# Side-chain substitutions in a minibinder against FtsE

This site on the cell division ATP-binding protein FtsE from Synergistota posed a problem of mixed chemistry. Aromatic and aliphatic side chains lay among arginines and acidic residues, so a binder had to cover nonpolar surface while accommodating charges that are costly to remove from water.

Target sequence: MEIQFSGVSKTFPPDINALENIYLNVDKGEFVYLIGETGSGKTTLMRCIFREVVPSRGHISVGGHALRKMGRFELALFRRDIGVVFQDFALLPNLTAFENVAFVLEVMGMPKKEIEGRVVDVLKTVGIWRRRALFPQQLSGGEQQRLAIARAVVNEPSLLLADEPTGNLDNHTADEIMQLLLDINAAGTTVIMATHNQYLVDSYRHRVVKLRRGRIVRDDREGGYESNVED

Starting minibinder, 79 residues: SRLERLARKTIELVLEADTEGALTYAFLMFIILIVADFIGDGNLSEFIEEFIEELREENPEGADRAQRLLDKVRELLDQ

The two are predicted to dock like this:
């Protein structure tokens, strides 16, 4: 899914400038790190992509379509094509691992007879099939994140947004989650990963976009976490 | 109904969790569910509101979160 920001700014009442004059193009099939300190605008930028946040100025197009011009039915179809992964997992605690993934397909109206096969396949792909009957609180942090990724990709979206997906994980587990995200990207899914994990960015070099105070201050094709040139 | 059962589970997540991820996930699900309901009889958002009010006495803070989220979804869908 191609994404294009053209002069995007966002202010929140009373006078918070969350984004200022953003120009950003993400090509279909890219893997992009989005870095910056807390409050730099990373989460606001991602929320603009799925139109939870509407820009104050500028334009966003996704897949060649103007995001602002999408009606309610187009918006719902568009939202089905985006997977989202969160630092806090956001799993339904009263549903098993299997049921958490199946829930997404039920919401999307998939016929019941097709749901089981899809859920089995994705749980095996992320490596937690043997845990399918457990509830989230019975899973490790790494297993919960594998489950959240399975949930995010079970309907085969063209875009995956990962917001600090390793923020609650040790480095060994973070490497495993990173490899899973890279496998998803290698299969053709566009991935945007918001992170402050310097070790991962340095170890797995991809495009780096850095935000500071709502502005893009770096856009390097295969940069490290720290710039080689002073910003 | 299917849509009502799924909406209940989504509301329960919002009532049980006060995290950015849980609220965003519920937001995404409500968009899909309410739009699917427009094809049907179009009363799902009213059902959601009534269910939130049934739960308010037990969890007033959670009910307030769920209502604010529903209001946000309604506003965005009317644009």
């Amino acid at each position: 899914m191609e994404i294009q920001f053209s002069g995007v700014s966002k202010t929140f009442p009373p006078d918070i400038n969350a984004l200022e004059n953003i120009y950003l193009n993400v090509d279909k099939g890219e893997f992009v790190y989005l870095i910056g300190e807390t409050g730099s605008g990373k989460t606001t930028l991602m929320r603009c992509i799925f139109r939870e946040v509407v820009p104050s100025r500028g334009h966003i197009s996704v897949g060649g379509h103007a995001l602002r011009k999408m009606g309610r039915f187009e918006l719902a179809l568009f939202r089905r094509d985006i997977g989202v992964v969160f630092q806090d997992f956001a799993l339904l605690p009263n549903l098993t691992a299997f049921e958490n993934v199946a829930f997404v397909l039920e919401v999307m109206g998939m016929p019941k007879k097709e749901i089981e096969g899809r859920v089995v396949d994705v749980l095996k792909t992320v490596g937690i099939w043997r845990r399918r009957a457990l509830f989230p609180q019975q899973l490790s942090g790494g297993e919960q994140q594998r489950l959240a990724i399975a949930r995010a990709v079970v309907n085969e979206p063209s875009l995956l947004l990962a917001d600090e997906p390793t923020g609650n994980l040790d480095n060994h587990t973070a490497d495993e989650i990173m490899q899973l995200l890279l496998d998803i990207n290698a299969a053709g899914t566009t991935v945007i990963m918001a992170t402050h994990n310097q070790y991962l960015v340095d170890s797995y070099r991809h495009r780096v976009v850095k935000l500071r105070r709502g502005r893009i201050v770096r856009d390097d094709r295969e940069g490290g976490y720290e710039s080689n040139v002073e910003d | 109904s299917r849509l009502e059962r799924l909406a209940r589970k989504t509301i329960e997540l919002v009532l049980e969790a006060d995290t950015e991820g849980a609220l965003t996930y519920a937001f995404l699900m409500f968009i899909i569910l309410i739009v699917a309901d427009f094809i049907g009889d179009g009363n799902l958002s009213e059902f959601i509101e009534e269910f939130i009010e049934e739960l308010r006495e037990e969890n007033p803070e959670g009910a307030d979160r769920a209502q604010r989220l529903l209001d946000k979804v309604r506003e965005l869908l009317d644009q």

All structures and effects on binding were computed, and none was measured. In the starting design, binder helix 2 supplied most of the interface, helix 1 lay against target F103, E106 and V107, and helix 4 reached target E52 and R72. Each mutant was made from the running best and compared with it. Residues belong to the binder unless identified as the target's.

## 1. E20S and Y25P

E20S and Y25P on the binder sent predicted binding far below that of the starting design. E20 had formed a salt bridge with target R47, and Y25 had rested against target F86, L92, F103 and R151. The mutant could not be placed reliably. Proline removed the aromatic ring and probably disturbed helix 2, while serine removed the charge that had paired with the arginine.

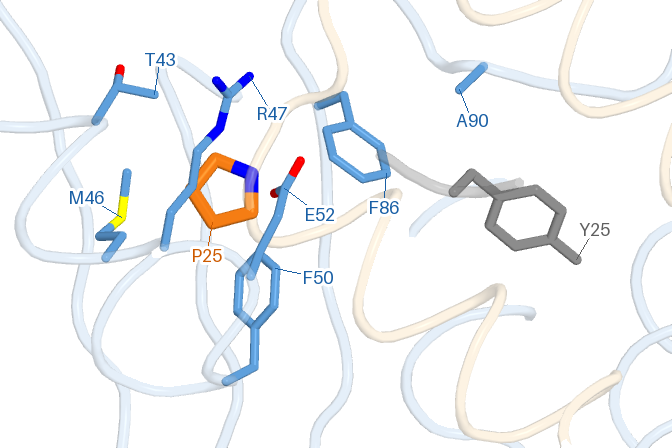
Y25P overlaid on the earlier design's pose near target R47, F50 and F86, with the old side chain gray, the new one orange and target residues blue. Only one of the repeated predictions is pictured each time, with dashes for its possible hydrogen bonds; a bond that most other predictions lack is treated as absent in the text.

## 2. Y25M and I32R

As far as predicted binding went, Y25M with I32R was highly detrimental. Y25 had occupied the largely nonpolar patch around target F103, and I32 had lain against target R80 and V107. No dependable complex emerged. Methionine may have been a poor replacement for a flat ring, and an arginine at position 32 may have been repelled by target R80.

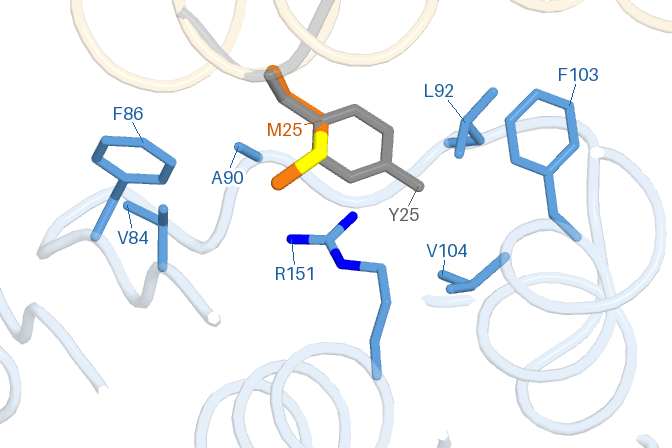
Y25M with target F86, L92, F103 and R151.

## 3. L6F, T24G and M29I

Here L6F, T24G and M29I sharply lowered predicted binding. L6 and M29 had both covered target F103 and V107, while T24 had hydrogen-bonded to target R47 and touched target F50 and F86. The mutant's binding mode was uncertain. Reshaping the nonpolar side chains could have spoiled their fit, and glycine could have loosened helix 2.

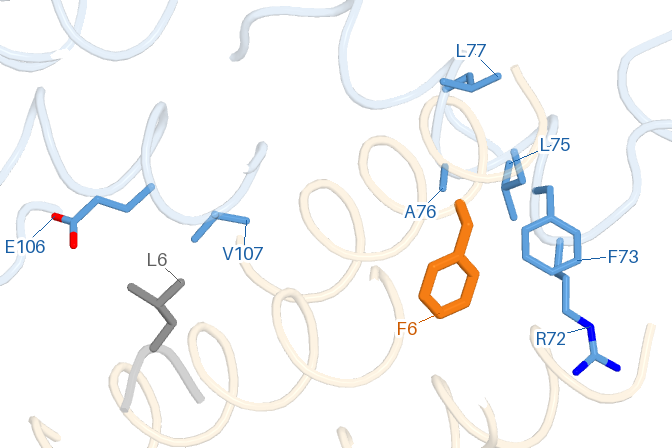
L6F superimposed on the earlier design's pose, with target R72, F73, E106 and V107.

## 4. T19K and G21I

Following T19K and G21I, the complex was predicted to be much less stable. Both original residues had hydrogen-bonded to target D88, G21 through its backbone. Although lysine might have complemented that aspartate, no credible pose was obtained. One possible explanation was that isoleucine needed room where the binder backbone approached the target closely.

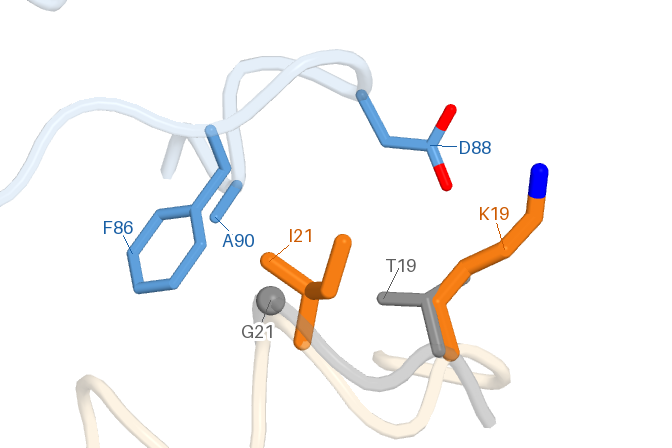
G21I and T19K beside target F86, D88 and A90.

## 5. L13F and Y25F

The L13F/Y25F form of the binder was predicted to grip the target more tightly, and it became the running best. Whereas L13 had reached only target L92, F13 spread across target A90, L91, L92 and P93. F25 retained the tyrosine's partners and added target V104.

Broader nonpolar packing apparently outweighed the loss of hydrogen bonds from E16 to target N94 and from the G21 backbone to target D88. Removing the tyrosine hydroxyl may also have made the ring easier to bury, although neither substitution was tested alone.

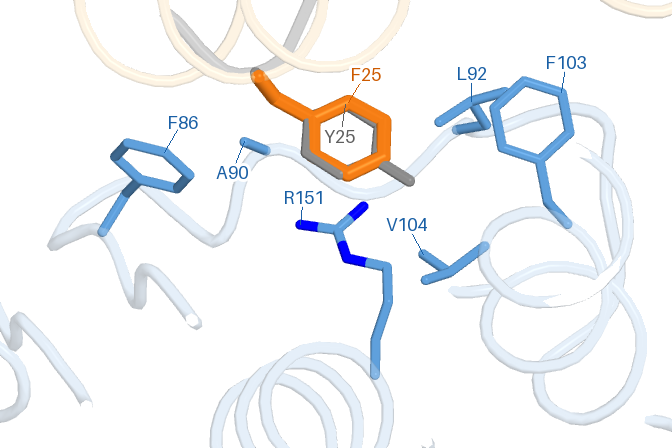
Y25F among target F86, L92, F103, V104 and R151.

## 6. L6R, G21A and K72R

Predicted affinity after L6R, G21A and K72R stood far below that of the running best. L6 had contacted target F103, E106 and V107, G21 had grazed the region around target D88, and K72 had paired with target E52. The new contacts could not be assigned with confidence. Because K72R preserved the charge, the likelier causes were a charge on nonpolar surface at position 6 or added bulk at position 21.

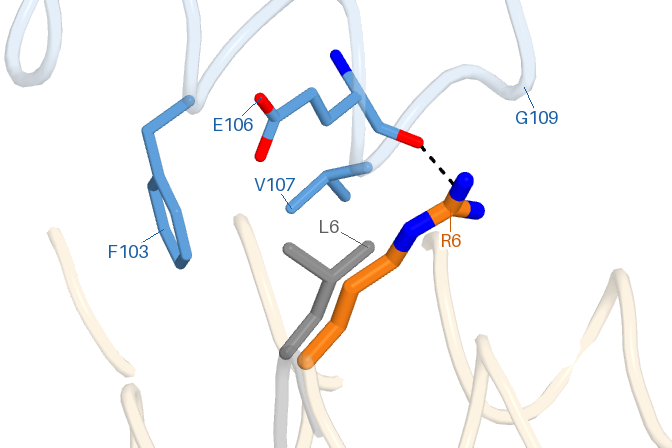
L6R with target F103, E106 and V107.

## 7. G21V and F25Y

G21V and F25Y on the binder brought computed binding steeply down from the running best. G21 had only skimmed the target, F25 had sat against target F103, V104 and their neighbors, and the mutant had no well-defined placement. Restoring the hydroxyl may have cost something, but tyrosine had been compatible with the starting interface, so crowding by valine seemed the larger problem.

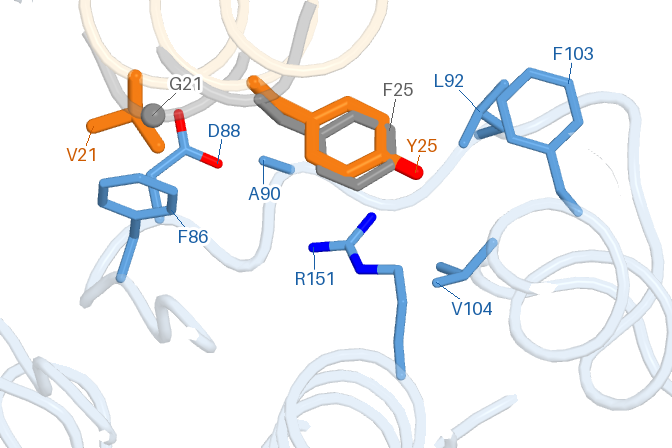
F25Y and G21V with target F86, D88, F103 and V104.

## 8. T10W and A22K

For binding to the target, T10W with A22K was predicted to be strongly detrimental. W10, like the threonine before it, made only marginal contact with target F103. K22 settled against target A90, which alanine had merely brushed. Meanwhile F13 lost target L91, and F25 lost target F103 and V104, suggesting that the larger side chains displaced the existing aromatic packing.

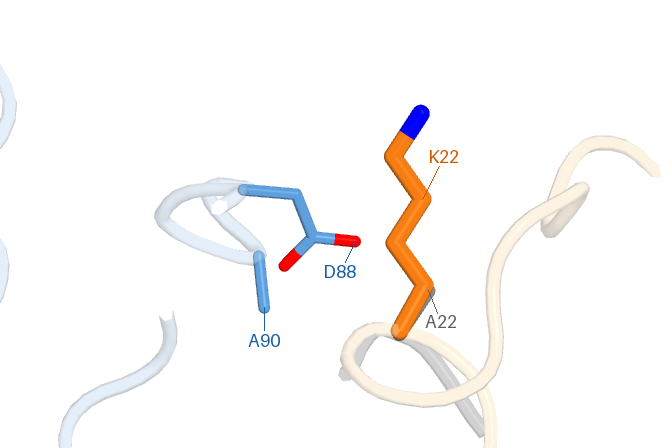
A22K next to target D88 and A90.

## 9. F25M, F27K and L33I

Here F25M, F27K and L33I greatly lowered modelled binding. M25 kept target F86 and R151 but gave up target L92, F103 and V104. K27 lost the phenylalanine's contact with target R79 and formed a salt bridge with target E52, while K72 lost its own bridge to that glutamate. I33 still touched target V107, and target R72 exchanged contact with binder F38 for a salt bridge with binder D78. The new ion pairs apparently did not compensate for the lost packing.

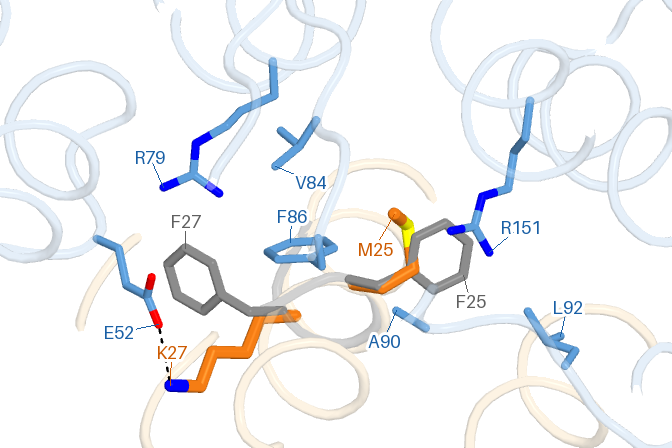
F25M and F27K with target E52, R79, F86 and R151.

## 10. G21A and T24Y

Following G21A and T24Y, the modelled complex was less stable. A21 pressed against target F86 and D88, which glycine had scarcely reached, and Y24 added target V84 to the threonine's contacts with target F50 and F86. However, F25 lost target F86, L28 lost target F50 and K9 lost target L95. The added bulk seemed to gain local contacts at the expense of established ones.

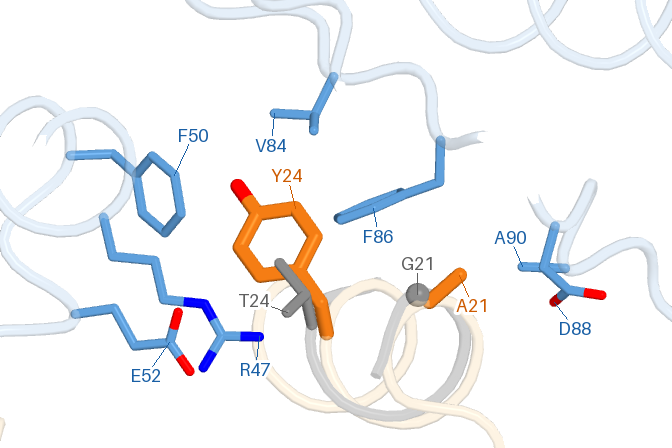
T24Y and G21A near target F50, V84, F86 and D88.

## 11. T19H, G21W and D78E

The T19H/G21W/D78E form was expected to hold the target far less tightly. T19 had hydrogen-bonded to target D88, with G21 close by, whereas D78 had hardly engaged target R72. No trustworthy pose was available for comparison. Tryptophan probably could not fit at position 21, and histidine may have disrupted the neighboring hydrogen bond.

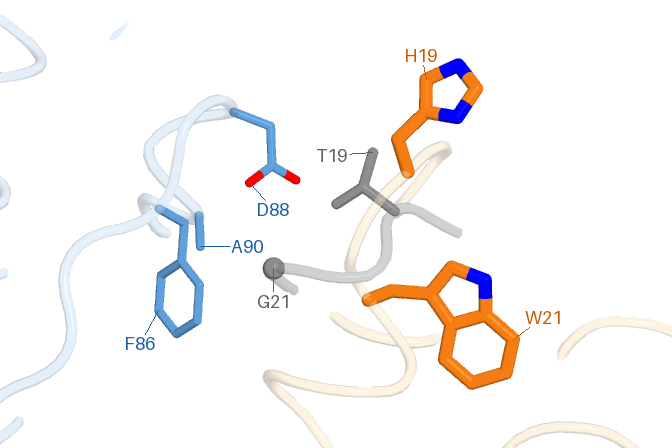
G21W and T19H overlaid on the earlier design's pose, with target F86, D88 and A90.

## 12. L28T and L33I

Computed affinity after L28T and L33I stood above that of the running best, and both substitutions were carried forward. L28 had lain against target F50, R79 and V84. The smaller T28 kept only the arginine but added a hydrogen bond to it, while I33 preserved the contact with target V107. Elsewhere, L76 met target L75, D78 formed a salt bridge with target R72, and K9 left target L95.

A hydroxyl plausibly suited the arginine better than a purely nonpolar side chain, though the effect of L28T was not isolated.

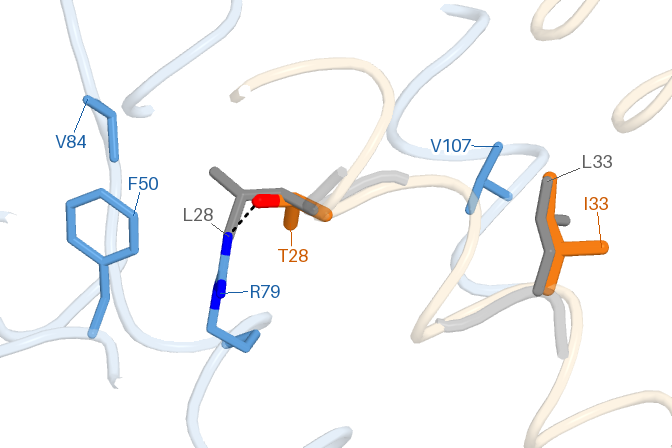
L28T and L33I with target F50, R79, V84 and V107.

## 13. L6G, F25H and F38M

With L6G, F25H and F38M on the binder, predicted binding fell far below the running best. G6 retained only a trace of the leucine's contact with target F103 and V107. H25 kept target R151 but lost target L92, F103 and V104, and M38 kept target R72 but lost target F73. Each substitution thus surrendered nonpolar packing, which new contacts from R2 to target V107 and G109 apparently could not replace.

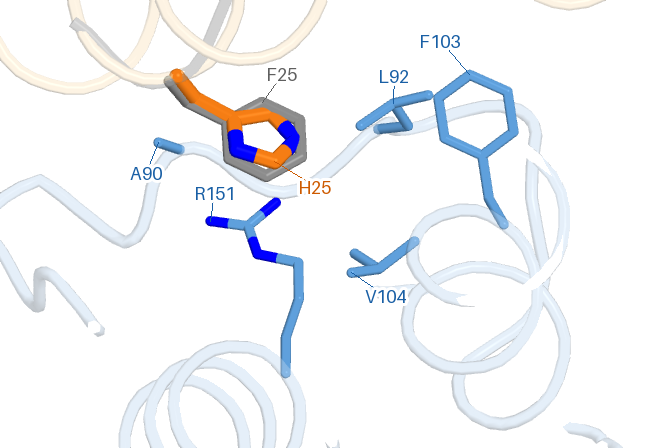
F25H with target L92, F103, V104 and R151.

## 14. L6K and G21E

In terms of predicted binding, L6K with G21E was severely detrimental. K6 gained a hydrogen bond to the backbone of target E106 but lost the leucine's contact with target F103. R2 and R5 also lost their polar interactions with target E106. In the running best, the G21 backbone had regained its hydrogen bond to target D88. E21 instead lay against target F86 and D88, bringing like charges together in a probably repulsive arrangement.

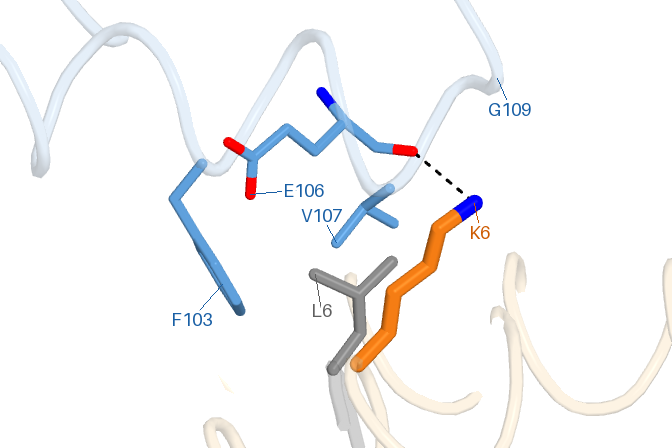
L6K beside target F103, E106 and V107.

## 15. F27Q and F38L

Here F27Q and F38L lowered expected binding by a wide margin. F27 had rested on target E52 and R79, and F38 on target R72 and F73. The mutant's position on the target was unresolved, so contacts could not show which missing ring mattered more.

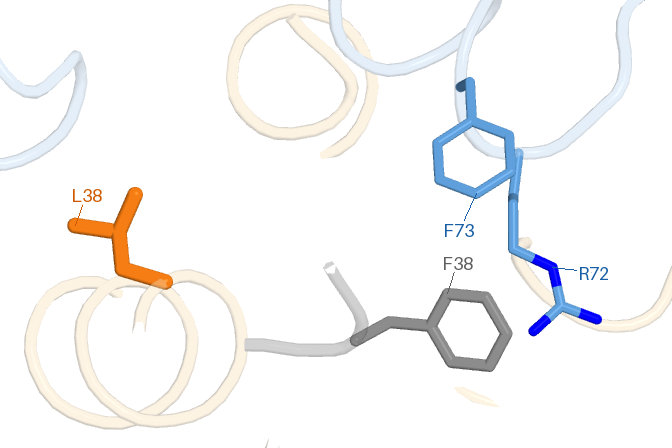
F38L superimposed on the earlier design's pose near target R72 and F73.

## 16. F27Q, F30L and I33L

Following F27Q, F30L and I33L, the complex was predicted to be more stable, and this mutant became the running best. Q27 stayed against target E52 and replaced the ring's packing on target R79 with a hydrogen bond. Position 30 had no persistent target contact before or after, and the restored L33 still met target V107.

K72 gained a hydrogen bond to the backbone of target E52, and L76 shifted from target L75 to target E52. The improvement came although I31 lost target R79 and E20 approached the like-charged target D163. Glutamine may have suited the charged surroundings, and its acceptance here implicated F38L in mutant 15, although the accompanying substitutions differed.

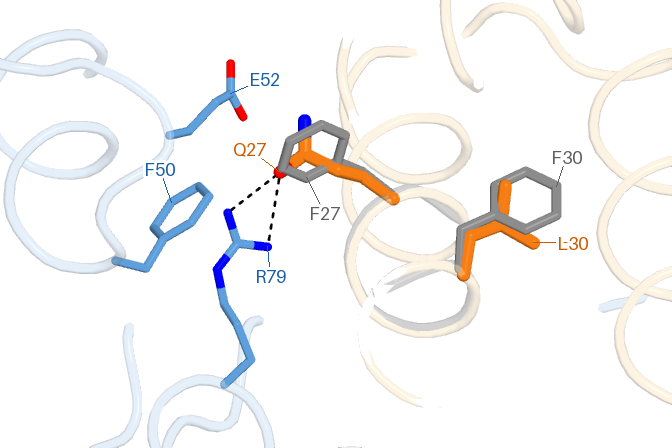
F27Q and F30L with target F50, E52 and R79.

## The best design and what the predictions favored

Mutant 16 was the best overall, with predicted binding far better than at the start. It carried L13F, Y25F, F27Q, L28T and F30L, position 33 having returned to leucine.

Final sequence: SRLERLARKTIEFVLEADTEGALTFAQTMLIILIVADFIGDGNLSEFIEEFIEELREENPEGADRAQRLLDKVRELLDQ

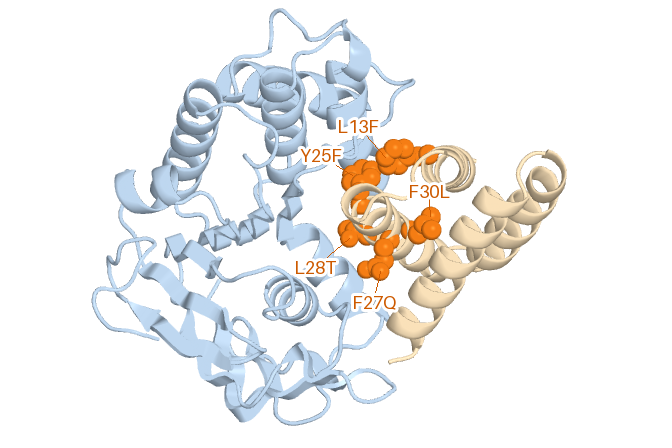
The whole final complex, with the target pale blue, the binder pale orange and side chains that differ from the start as orange spheres.

Because every mutant combined substitutions, preferences at individual positions remained inferences. The predictions favored phenylalanine at position 13, against the target loop from A90 to P93, and at position 25, against target L92, F103, V104 and R151. Aliphatic residues at positions 6, 29, 32 and 33 covered the surface around target V107, with either leucine or isoleucine acceptable at 33. Phenylalanine was preferred at position 38, where it joined V35 and I39 on target F73.

Near the target's charges, the predictions favored neutral hydrogen-bonding residues, with Q27 and T28 facing target R79 and T19 facing target D88. Salt bridges from R5 to target E106 and from E20 to target R47 were present in the best design. The predictions disfavored combinations that replaced L6, put proline, methionine or histidine at position 25, added bulk at 22 or 24, or set a like charge beside target R80 or D88. Most consistently, they favored glycine at position 21, where every mutant with a larger residue fared worse.